# Binding a HAD family hydrolase with an antibody Fv

How can an antibody grip a surface where small nonpolar side chains mingle with exposed backbone and scattered charges? Burying the nonpolar parts is favorable, but polar groups covered along with them need partners to replace water. This site, on a HAD family hydrolase from Actinomycetes, poses that problem across its helices, loops and a little strand.

Target sequence: MTFGGGDYRAFAGAGRLLRDMEAGSWALVTANLRRRVEGRFRRLKLPIPPVIVDAESTTRGKPHPEPYLAAATALQVDPARCLVIEDSDSGVSAGIAAGMTVWSVNSSIPPSGSHRHFPALADATADIIRFVG

Starting antibody: VH: DVQLQESGPSLVKPSQTLSLTCSVTGDSVSRGGWSWIRKFPGNRLEYMGYVGRGEITYYNPSLKSRISITRDTSKNQYYLDLNSVTTEDTATYYCANFALTYWGQGTLVTVSA VL: DIVLTQSPATLSVTPGNSVSLSCRASQSIKKVLHWYQQKSHESPRLLIKYASRSESGIPSRFRGRGRGTRFRLSINSVETEDFGMYFCQQSANGSVTFGGGTKLEIK

Structure prediction before any mutation:
């Protein structure tokens, strides 16, 4: 399981979902720096991601697949069995290029190429649990 | 169950290309990523790289100029080519899935004049 | 590159006794450290993921712990089937490296 996206503070239900995920079963892929993301997660009282692929972790960013492949490597999970949750066109493109299943959320215009789209993360949580399940 | 089996020559001369095949059963090479790892005399393991969907590859930087990992989905196989070998490339070569949970039995390749 | 240093290189033990194997990383890898066993003439077998998460089917006498730069694999009451090589492996930051191994042998 791999989560991507830039603005994690606005996602309804994210805290409960992330606390229910097993350690080592998910990663955060972000264009931000690790230390900024960890600080933000603490302030929002969210579980610190077990794996963070940040701006300094790779040489090529989204839409290049490198960030998601780095996450899959760290999780040691085949990309073909990974789920990407994304809210951006570049993130969806990166996940697709990595050979992963990609569901888009929280965007005003559904990104092209995602396998499924949900208006909000809360709408996807039951399906996410079933996918990883 | 997924099974992987290495095949290829056991002896290669210096400066030649080492070429190995991994045959996969119980899963499709077209789905997912597939790795090569080697174990040197003295038990040192080195991750060499992988090939995945869309022919996307990762190569260990120490091998980047000499290594090529490719696949043939119609044969359900993937391959290792290591160019310009020296005696320091003598090792047991393993194929494995991306997650490193299924490994082949390994094949010893000796590089010798 | 992240270097993993395993110690001791060889560990001799009488079956029934307990042992602890060490793996040290050259920089923090948080918990992204995995343990493998390789017996003679066999392929590596994944025992522990993420420092402490046992794979399915692994005997409970194998336990991993650690985070950051220091990791240990404990084997309580070593059995004769446990002798062989043990490797740690990290996958942090998109790279994959292995430790030099610890040989567990009968005393």
């Amino acid at each position: 399981m791999t989560f991507g996206g830039g603005d994690y503070r606005a996602f309804a239900g994210a805290g409960r979902l992330l606390r229910d995920m097993e350690a080592g079963s998910w990663a955060l892929v972000t264009a931000n720096l690790r230390r900024r993301v960890e600080g933000r997660f603490r302030r929002l009282k969210l579980p610190i991601p077990p794996v963070i692929v940040d701006a300094e972790s790779t040489t090529r960013g989204k839409p290049h697949p490198e960030p998601y492949l780095a996450a899959a490597t760290a999780l040691q999970v085949d990309p073909a069995r990974c789920l990407v949750i994304e809210d951006s066109d570049s993130g969806v493109s990166a996940g697709i290029a990595a050979g992963m299943t990609v569901w888009s959320v929280n965007s005003s215009i559904p990104p092209s190429g995602s396998h499924r789209h949900f208006p909000a993360l809360a709408d996807a949580t039951a399906d996410i649990i079933r996918f990883v399940g | 169950d997924v099974q992987l089996q290495e095949s290829g020559p056991s002896l290669v001369k210096p400066s030649q290309t080492l070429s190995l095949t991994c045959s996969v059963t119980g899963d499709s090479v077209s789905r997912g990523g597939w790795s090569w790892i080697r174990k040197f005399p003295g038990n040192r393991l080195e991750y060499m790289g992988y090939v995945g969907r869309g022919e996307i590859t990762y190569y260990n930087p120490s091998l980047k100029s000499r290594i090529s990992i490719t696949r043939d989905t119609s044969k359900n196989q993937y391959y290792l080519d290591l160019n310009s070998v020296t005696t320091e490339d003598t090792a047991t070569y393993y194929c494995a899935n991306f997650a490193l949970t299924y490994w082949g039995q390994g094949t010893l390749v000796t590089v010798s004049a | 590159d992240i270097v993993l240093t395993q110690s001791p290189a060889t560990l001799s033990v009488t079956p029934g006794n307990s042992v602890s194997l060490s793996c040290r990383a050259s920089q923090s890898i948080k918990k992204v450290l995995h343990w493998y066993q390789q017996k003679s003439h066999e392929s590596p077998r994944l025992l522990i993921k993420y420092a402490s998460r046992s794979e399915s089917g692994i005997p409970s006498r194998f336990r991993g712990r650690g985070r950051g730069t220091r990791f240990r694999l404990s084997i309580n009451s070593v059995e004769t089937e446990d002798f062989g090589m043990y490797f740690c492996q990290q996958s942090a930051n998109g790279s994959v490296t292995f430790g030099g191994g610890t040989k567990l042998e009968i005393k």

All structures and changes in binding here come from computation, not measurement. Numbering runs sequentially along each chain rather than following an antibody convention. Each candidate is made from, and compared with, the reference, meaning the best design so far.

1. After mutating heavy-chain arginine 53 to glutamine and light-chain asparagine 93 to valine, is the antibody predicted to bind more or less avidly? More avidly, the prediction suggests. In CDR-H2, glutamine rests against the target's Gly99 as arginine did. In CDR-L3, asparagine only grazes the target's Arg34 and Ser57, whereas valine settles against Ser57. Heavy-chain Ile56 gains the target's Leu69, while light-chain Val32 loses its packing on target Ala74 and light-chain Ser91 lets go of target Thr73. These mixed changes single out neither mutation. Both carry forward in the new reference.

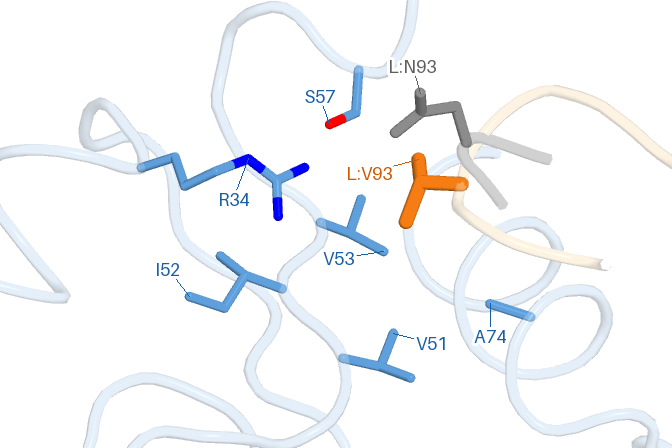
Light-chain asparagine 93 (old side chain, gray) to valine (new, orange), with target residues including Arg34 and Ser57 in blue. In every panel, a dashed line is a polar contact in that particular model; a bond that most other predictions lack is treated as absent in the text.

2. How does heavy-chain phenylalanine 98 to methionine, with heavy-chain leucine 100 to asparagine, look for binding? Very poor; predicted binding deteriorates sharply. In the reference, this CDR-H3 phenylalanine lies against the target's Ala72, Thr73, Val77, Asp78 and Pro79, while the leucine just brushes Gln76. The candidate has no reliable placement. Flexible methionine may be a poor substitute for a flat ring, though the asparagine could also contribute.

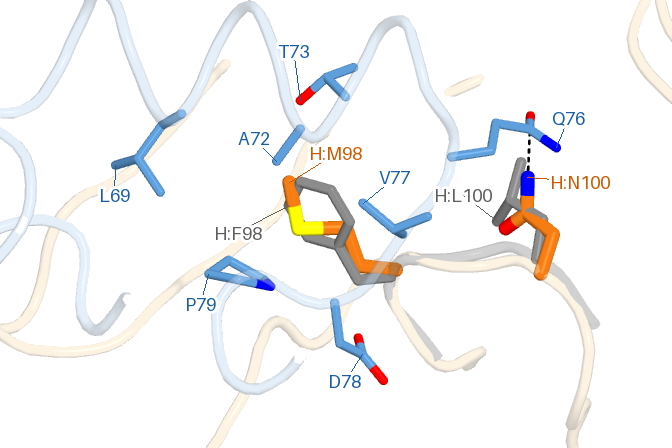
Heavy-chain phenylalanine 98 to methionine and leucine 100 to asparagine, near target Ala72, Thr73 and Gln76 through Pro79.

3. If you tried heavy-chain tyrosine 58 to glutamate and light-chain serine 91 to histidine, what would you anticipate? A steep predicted decline, with no dependable binding geometry. The tyrosine has no lasting target contact, but the CDR-L3 serine hydrogen-bonds to the backbone of the target's Ala74 and sits against Ala74 and Gln76. Histidine may crowd that spot, although the added negative charge cannot be ruled out.

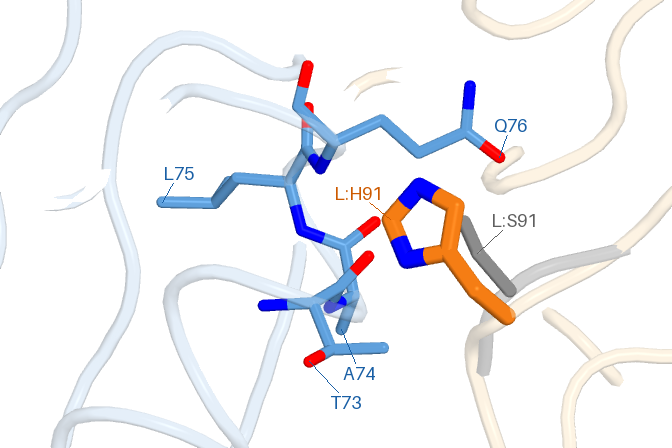
Light-chain serine 91 to histidine, laid onto the earlier design's pose beside target Thr73 through Gln76.

4. Should heavy-chain isoleucine 56 to serine, heavy-chain alanine 99 to glycine and light-chain arginine 53 to glutamate be avoided together? Yes, modelled binding drops heavily, leaving the complex uncertain. On the target, the isoleucine covers Pro65 and Leu69, the alanine's backbone hydrogen-bonds to Gln76, and the arginine forms a salt bridge with Glu22 and a hydrogen bond to Ala23's backbone. Lost nonpolar surface, a looser loop and charge repulsion are all plausible causes.

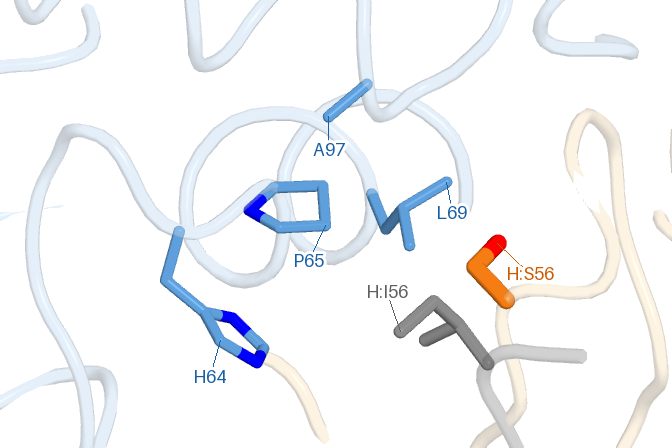
Heavy-chain isoleucine 56 to serine, near target Pro65 and Leu69.

5. Rank heavy-chain glycine 33 to valine plus heavy-chain tyrosine 50 to arginine against the reference: which is predicted to bind more strongly? The prediction favors the reference, by far. The glycine lightly touches the target's Asp78 and Pro79, and the tyrosine skims Leu69 and Thr73. The candidate cannot be placed with confidence. Such faint contacts explain little, though valine may lack room or arginine may put charge against nonpolar surface.

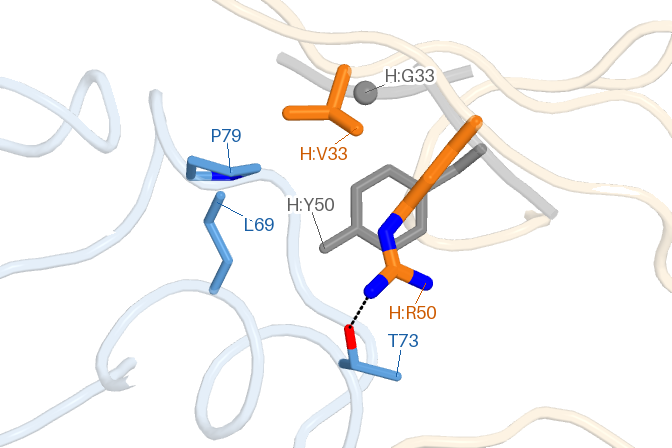
Heavy-chain glycine 33 to valine and tyrosine 50 to arginine, near target Leu69, Thr73 and Pro79.

6. After light-chain serine 91 to arginine, is computed binding tighter or looser? Much looser, by prediction, and no convincing complex emerges. This mutation alone is enough to upset the fit. Serine nestles against the target's Ala74 and Gln76 while bonding to Ala74's backbone, so a long, charged side chain probably has too little space. Crowding would also fit the histidine candidate.

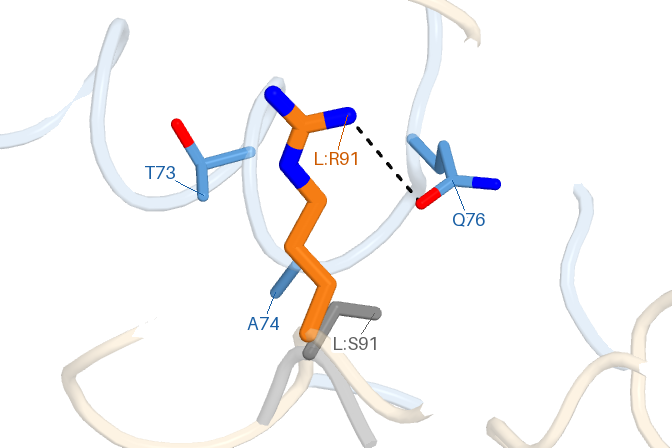
Light-chain serine 91 to arginine, beside target Thr73, Ala74 and Gln76.

7. How does heavy-chain alanine 99 to glycine look by itself? Poor; computed binding deteriorates. The backbone hydrogen bond to the target's Gln76 fades to a glancing contact. Heavy-chain Phe98 slips off target Val77 and Asp78, and heavy-chain Gln53 leaves target Gly99. Heavy-chain Ile56 gains target His64, but heavy-chain Asp27 approaches the like charge of target Asp78. Glycine can make the same backbone bond, so alanine's methyl group probably helps by holding CDR-H3 in shape.

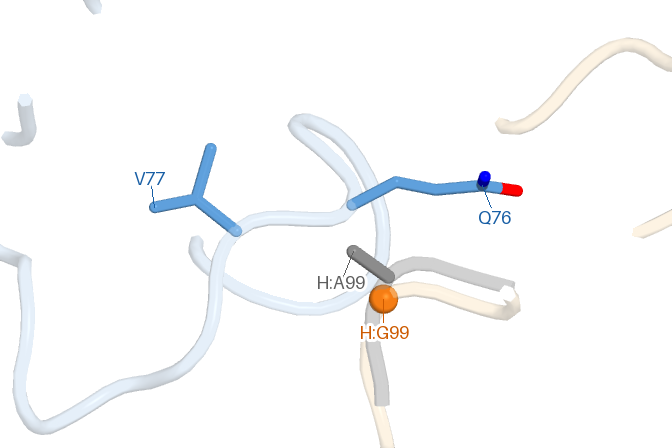
Heavy-chain alanine 99 to glycine, beside target Gln76 and Val77.

8. What would you anticipate from heavy-chain glycine 32 to alanine, light-chain tyrosine 50 to phenylalanine and light-chain serine 91 to phenylalanine? A large predicted decline, without a trustworthy pose. The glycine grazes the target's Asp78, Pro79 and Ala80. The CDR-L2 tyrosine leans on target Gly24 and Leu75 and hydrogen-bonds to their backbones. Phenylalanine lacks its hydroxyl, but bulk at light-chain 91, where arginine alone is disruptive, could be explanation enough.

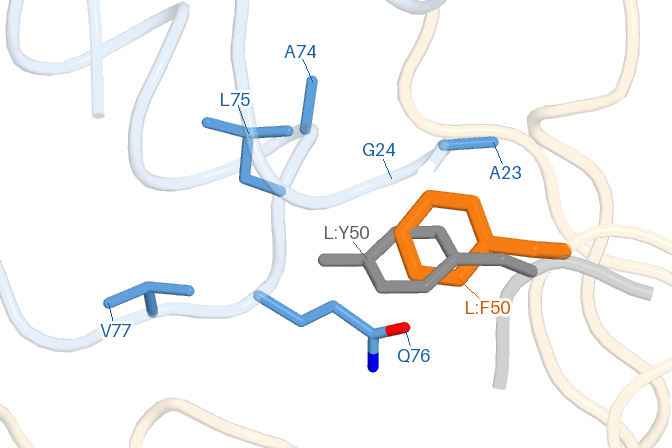
Light-chain tyrosine 50 to phenylalanine, near target Gly24, Ala74 and Leu75.

9. Should heavy-chain phenylalanine 98 to tyrosine be avoided? Yes, expected binding drops drastically, and the antibody finds no well-defined position. The only addition is a hydroxyl on the ring that lies among the target's Ala72, Thr73, Val77, Asp78 and Pro79. That snug site presumably offers the hydroxyl neither room nor a hydrogen-bonding partner.

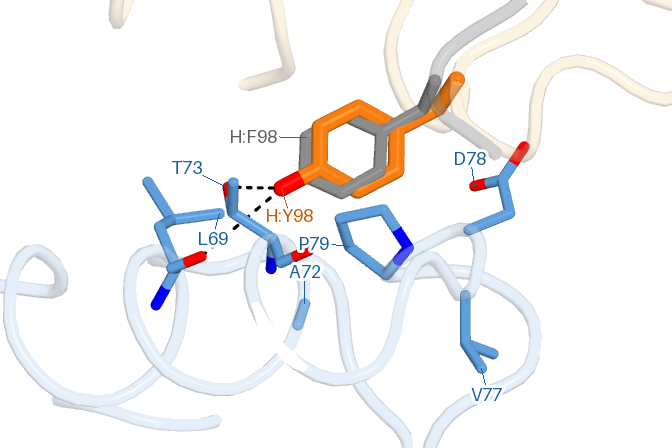
Heavy-chain phenylalanine 98 to tyrosine, amid target Ala72, Thr73, Val77, Asp78 and Pro79.

10. Which is expected to bind more strongly, the reference or a candidate with heavy-chain phenylalanine 98 to valine, light-chain tyrosine 50 to valine and light-chain arginine 53 to valine? The reference, by a wide predicted margin; the candidate's placement is unresolved. Valine cannot span the phenylalanine's site, supply the tyrosine's side-chain hydrogen bonding or pair with the target's Glu22 as arginine does. The effects cannot be separated.

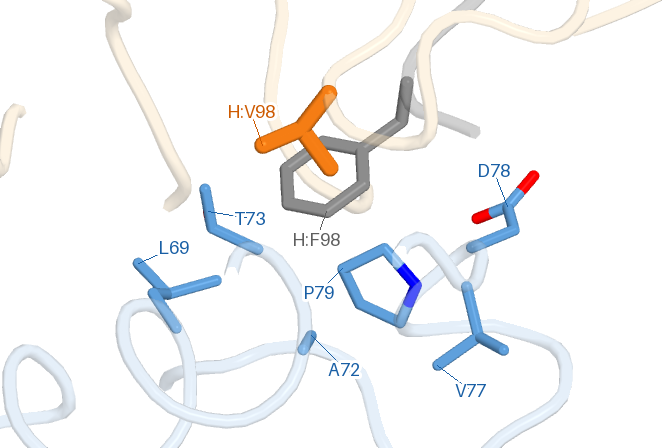
Heavy-chain phenylalanine 98 to valine, near target Ala72, Thr73, Val77 and Pro79.

11. After heavy-chain glycine 32 to alanine and heavy-chain glutamine 53 to aspartate, is predicted binding more or less avid? Far less, the model suggests, with no credible arrangement of the partners. Alanine adds a methyl group near the target's Asp78, Pro79 and Ala80, while aspartate shortens and charges the side chain that meets target Gly99. Either crowding or unpaired charge could be responsible.

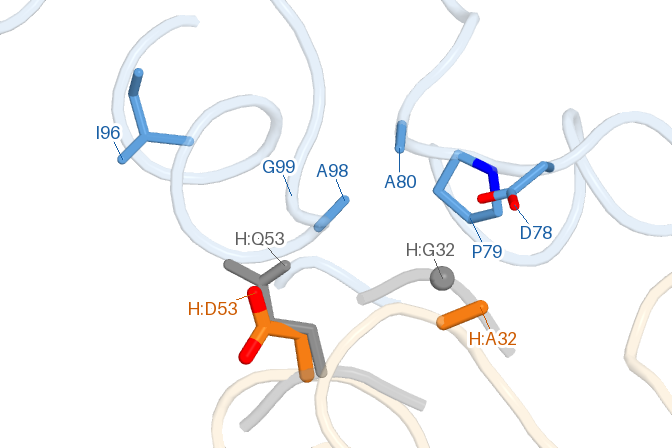
Heavy-chain glutamine 53 to aspartate and glycine 32 to alanine, near target Asp78, Pro79, Ala80 and Gly99.

12. How do heavy-chain glutamine 53 to arginine, heavy-chain leucine 100 to glycine and light-chain arginine 53 to glutamate look together? Very poor; predicted binding falls steeply and the pose is doubtful. The starting antibody accommodates the heavy-chain arginine against target Gly99, so suspicion falls more on the others. Glutamate would repel the target's Glu22, and glycine may slacken CDR-H3, although the leucine hardly reaches target Gln76.

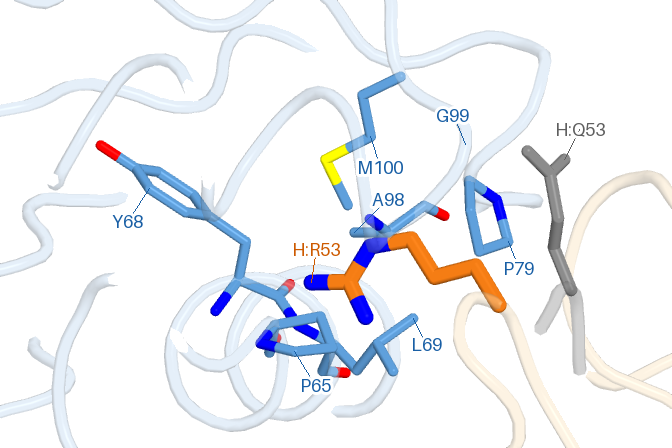
Heavy-chain glutamine 53 to arginine, laid onto the earlier design's pose near target Ala98 and Gly99.

13. If you tried heavy-chain glycine 52 to isoleucine, what would you anticipate? A predicted improvement. This CDR-H2 glycine has no consistent target contact, whereas isoleucine reaches the target's Leu69 and Ala98, taking over Leu69 from heavy-chain Ile56. The branched hydrocarbon probably fills a gap over nonpolar helical surface. This candidate becomes the reference.

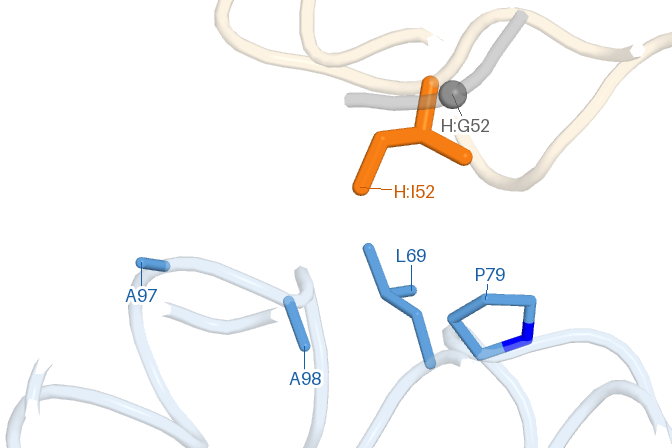
Heavy-chain glycine 52 to isoleucine, beside target Leu69 and Ala98.

14. Should heavy-chain tyrosine 50 to leucine with heavy-chain alanine 99 to asparagine be avoided? Yes, modelled binding drops sharply, with no settled pose. The tyrosine only skirts the target's Leu69 and Thr73, but the alanine's backbone bonds to Gln76. Asparagine may disturb that local geometry, as glycine seems to, though losing the ring could matter too.

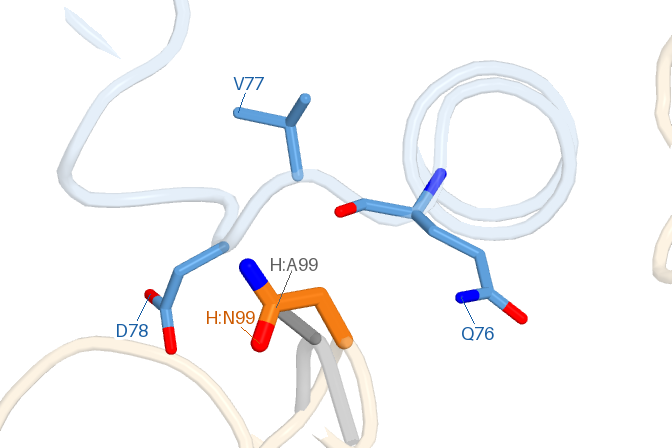
Heavy-chain alanine 99 to asparagine, laid onto the earlier design's pose beside target Gln76, Val77 and Asp78.

15. Rank light-chain valine 32 to methionine, tyrosine 50 to methionine and serine 95 to threonine, together, against the reference: which is predicted to bind more strongly? The prediction favors the candidate. In CDR-L1, valine merely brushes the target's Pro50, Val51 and Ala74, while methionine packs against Val51 and Ala74. The other methionine keeps target Gly24 but gives up tyrosine's packing on Leu75 and hydrogen bonds to the Ala74 and Leu75 backbones. Neither serine nor threonine holds a target contact, and light-chain Val93 leaves target Ser57. New nonpolar packing may outweigh the losses, but no mutation is isolated. All three are kept.

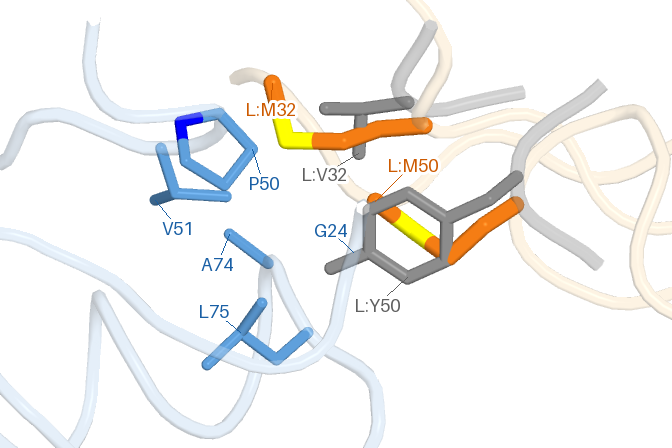
Light-chain tyrosine 50 to methionine and valine 32 to methionine, near target Gly24, Val51, Ala74 and Leu75.

Candidate 15 is the best overall, with a confidently modelled interface and far better predicted binding than the start.

Final antibody: VH: DVQLQESGPSLVKPSQTLSLTCSVTGDSVSRGGWSWIRKFPGNRLEYMGYVIQGEITYYNPSLKSRISITRDTSKNQYYLDLNSVTTEDTATYYCANFALTYWGQGTLVTVSA VL: DIVLTQSPATLSVTPGNSVSLSCRASQSIKKMLHWYQQKSHESPRLLIKMASRSESGIPSRFRGRGRGTRFRLSINSVETEDFGMYFCQQSAVGTVTFGGGTKLEIK

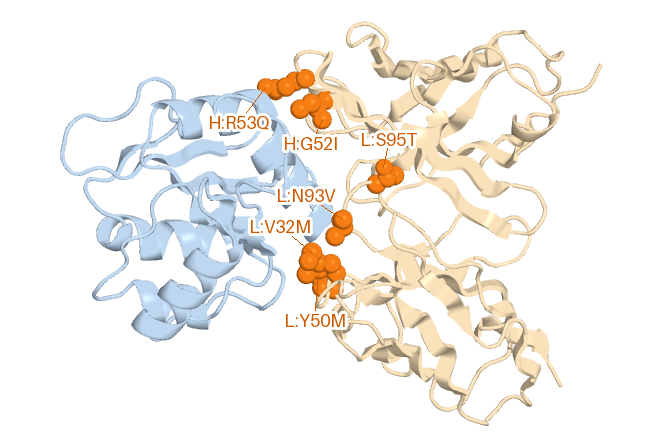
The final complex, with the target pale blue, the antibody pale orange and side chains that differ from the start as orange spheres.

What does this target want from a binder? The predictions favor a close fit around its Ala72 to Pro79 stretch, with phenylalanine at heavy-chain 98, alanine at heavy-chain 99 and a small serine at light-chain 91. In the final model, target Gln76 is hydrogen-bonded by heavy-chain Ala99 and light-chain Tyr36, Lys49 and Gln89, and target Asp78 by the backbone of heavy-chain Gly33.

Around that core, they favor nonpolar reach: heavy-chain Ile52 over target Leu69 and Ala98, heavy-chain Ile56 on target Pro65 and, less certainly, light-chain Met32 and Met50. Polar support comes from heavy-chain Gln53, bonding to the backbone of target Ile96, and light-chain Lys30, pairing with target Glu38.

The clearest predicted liabilities are tyrosine at heavy-chain 98, glycine at heavy-chain 99 and arginine, probably any bulky residue, at light-chain 91. Enlarging heavy-chain Gly32 or Gly33 and putting glutamate at light-chain 53 also look risky, though those mutations appear only in combinations.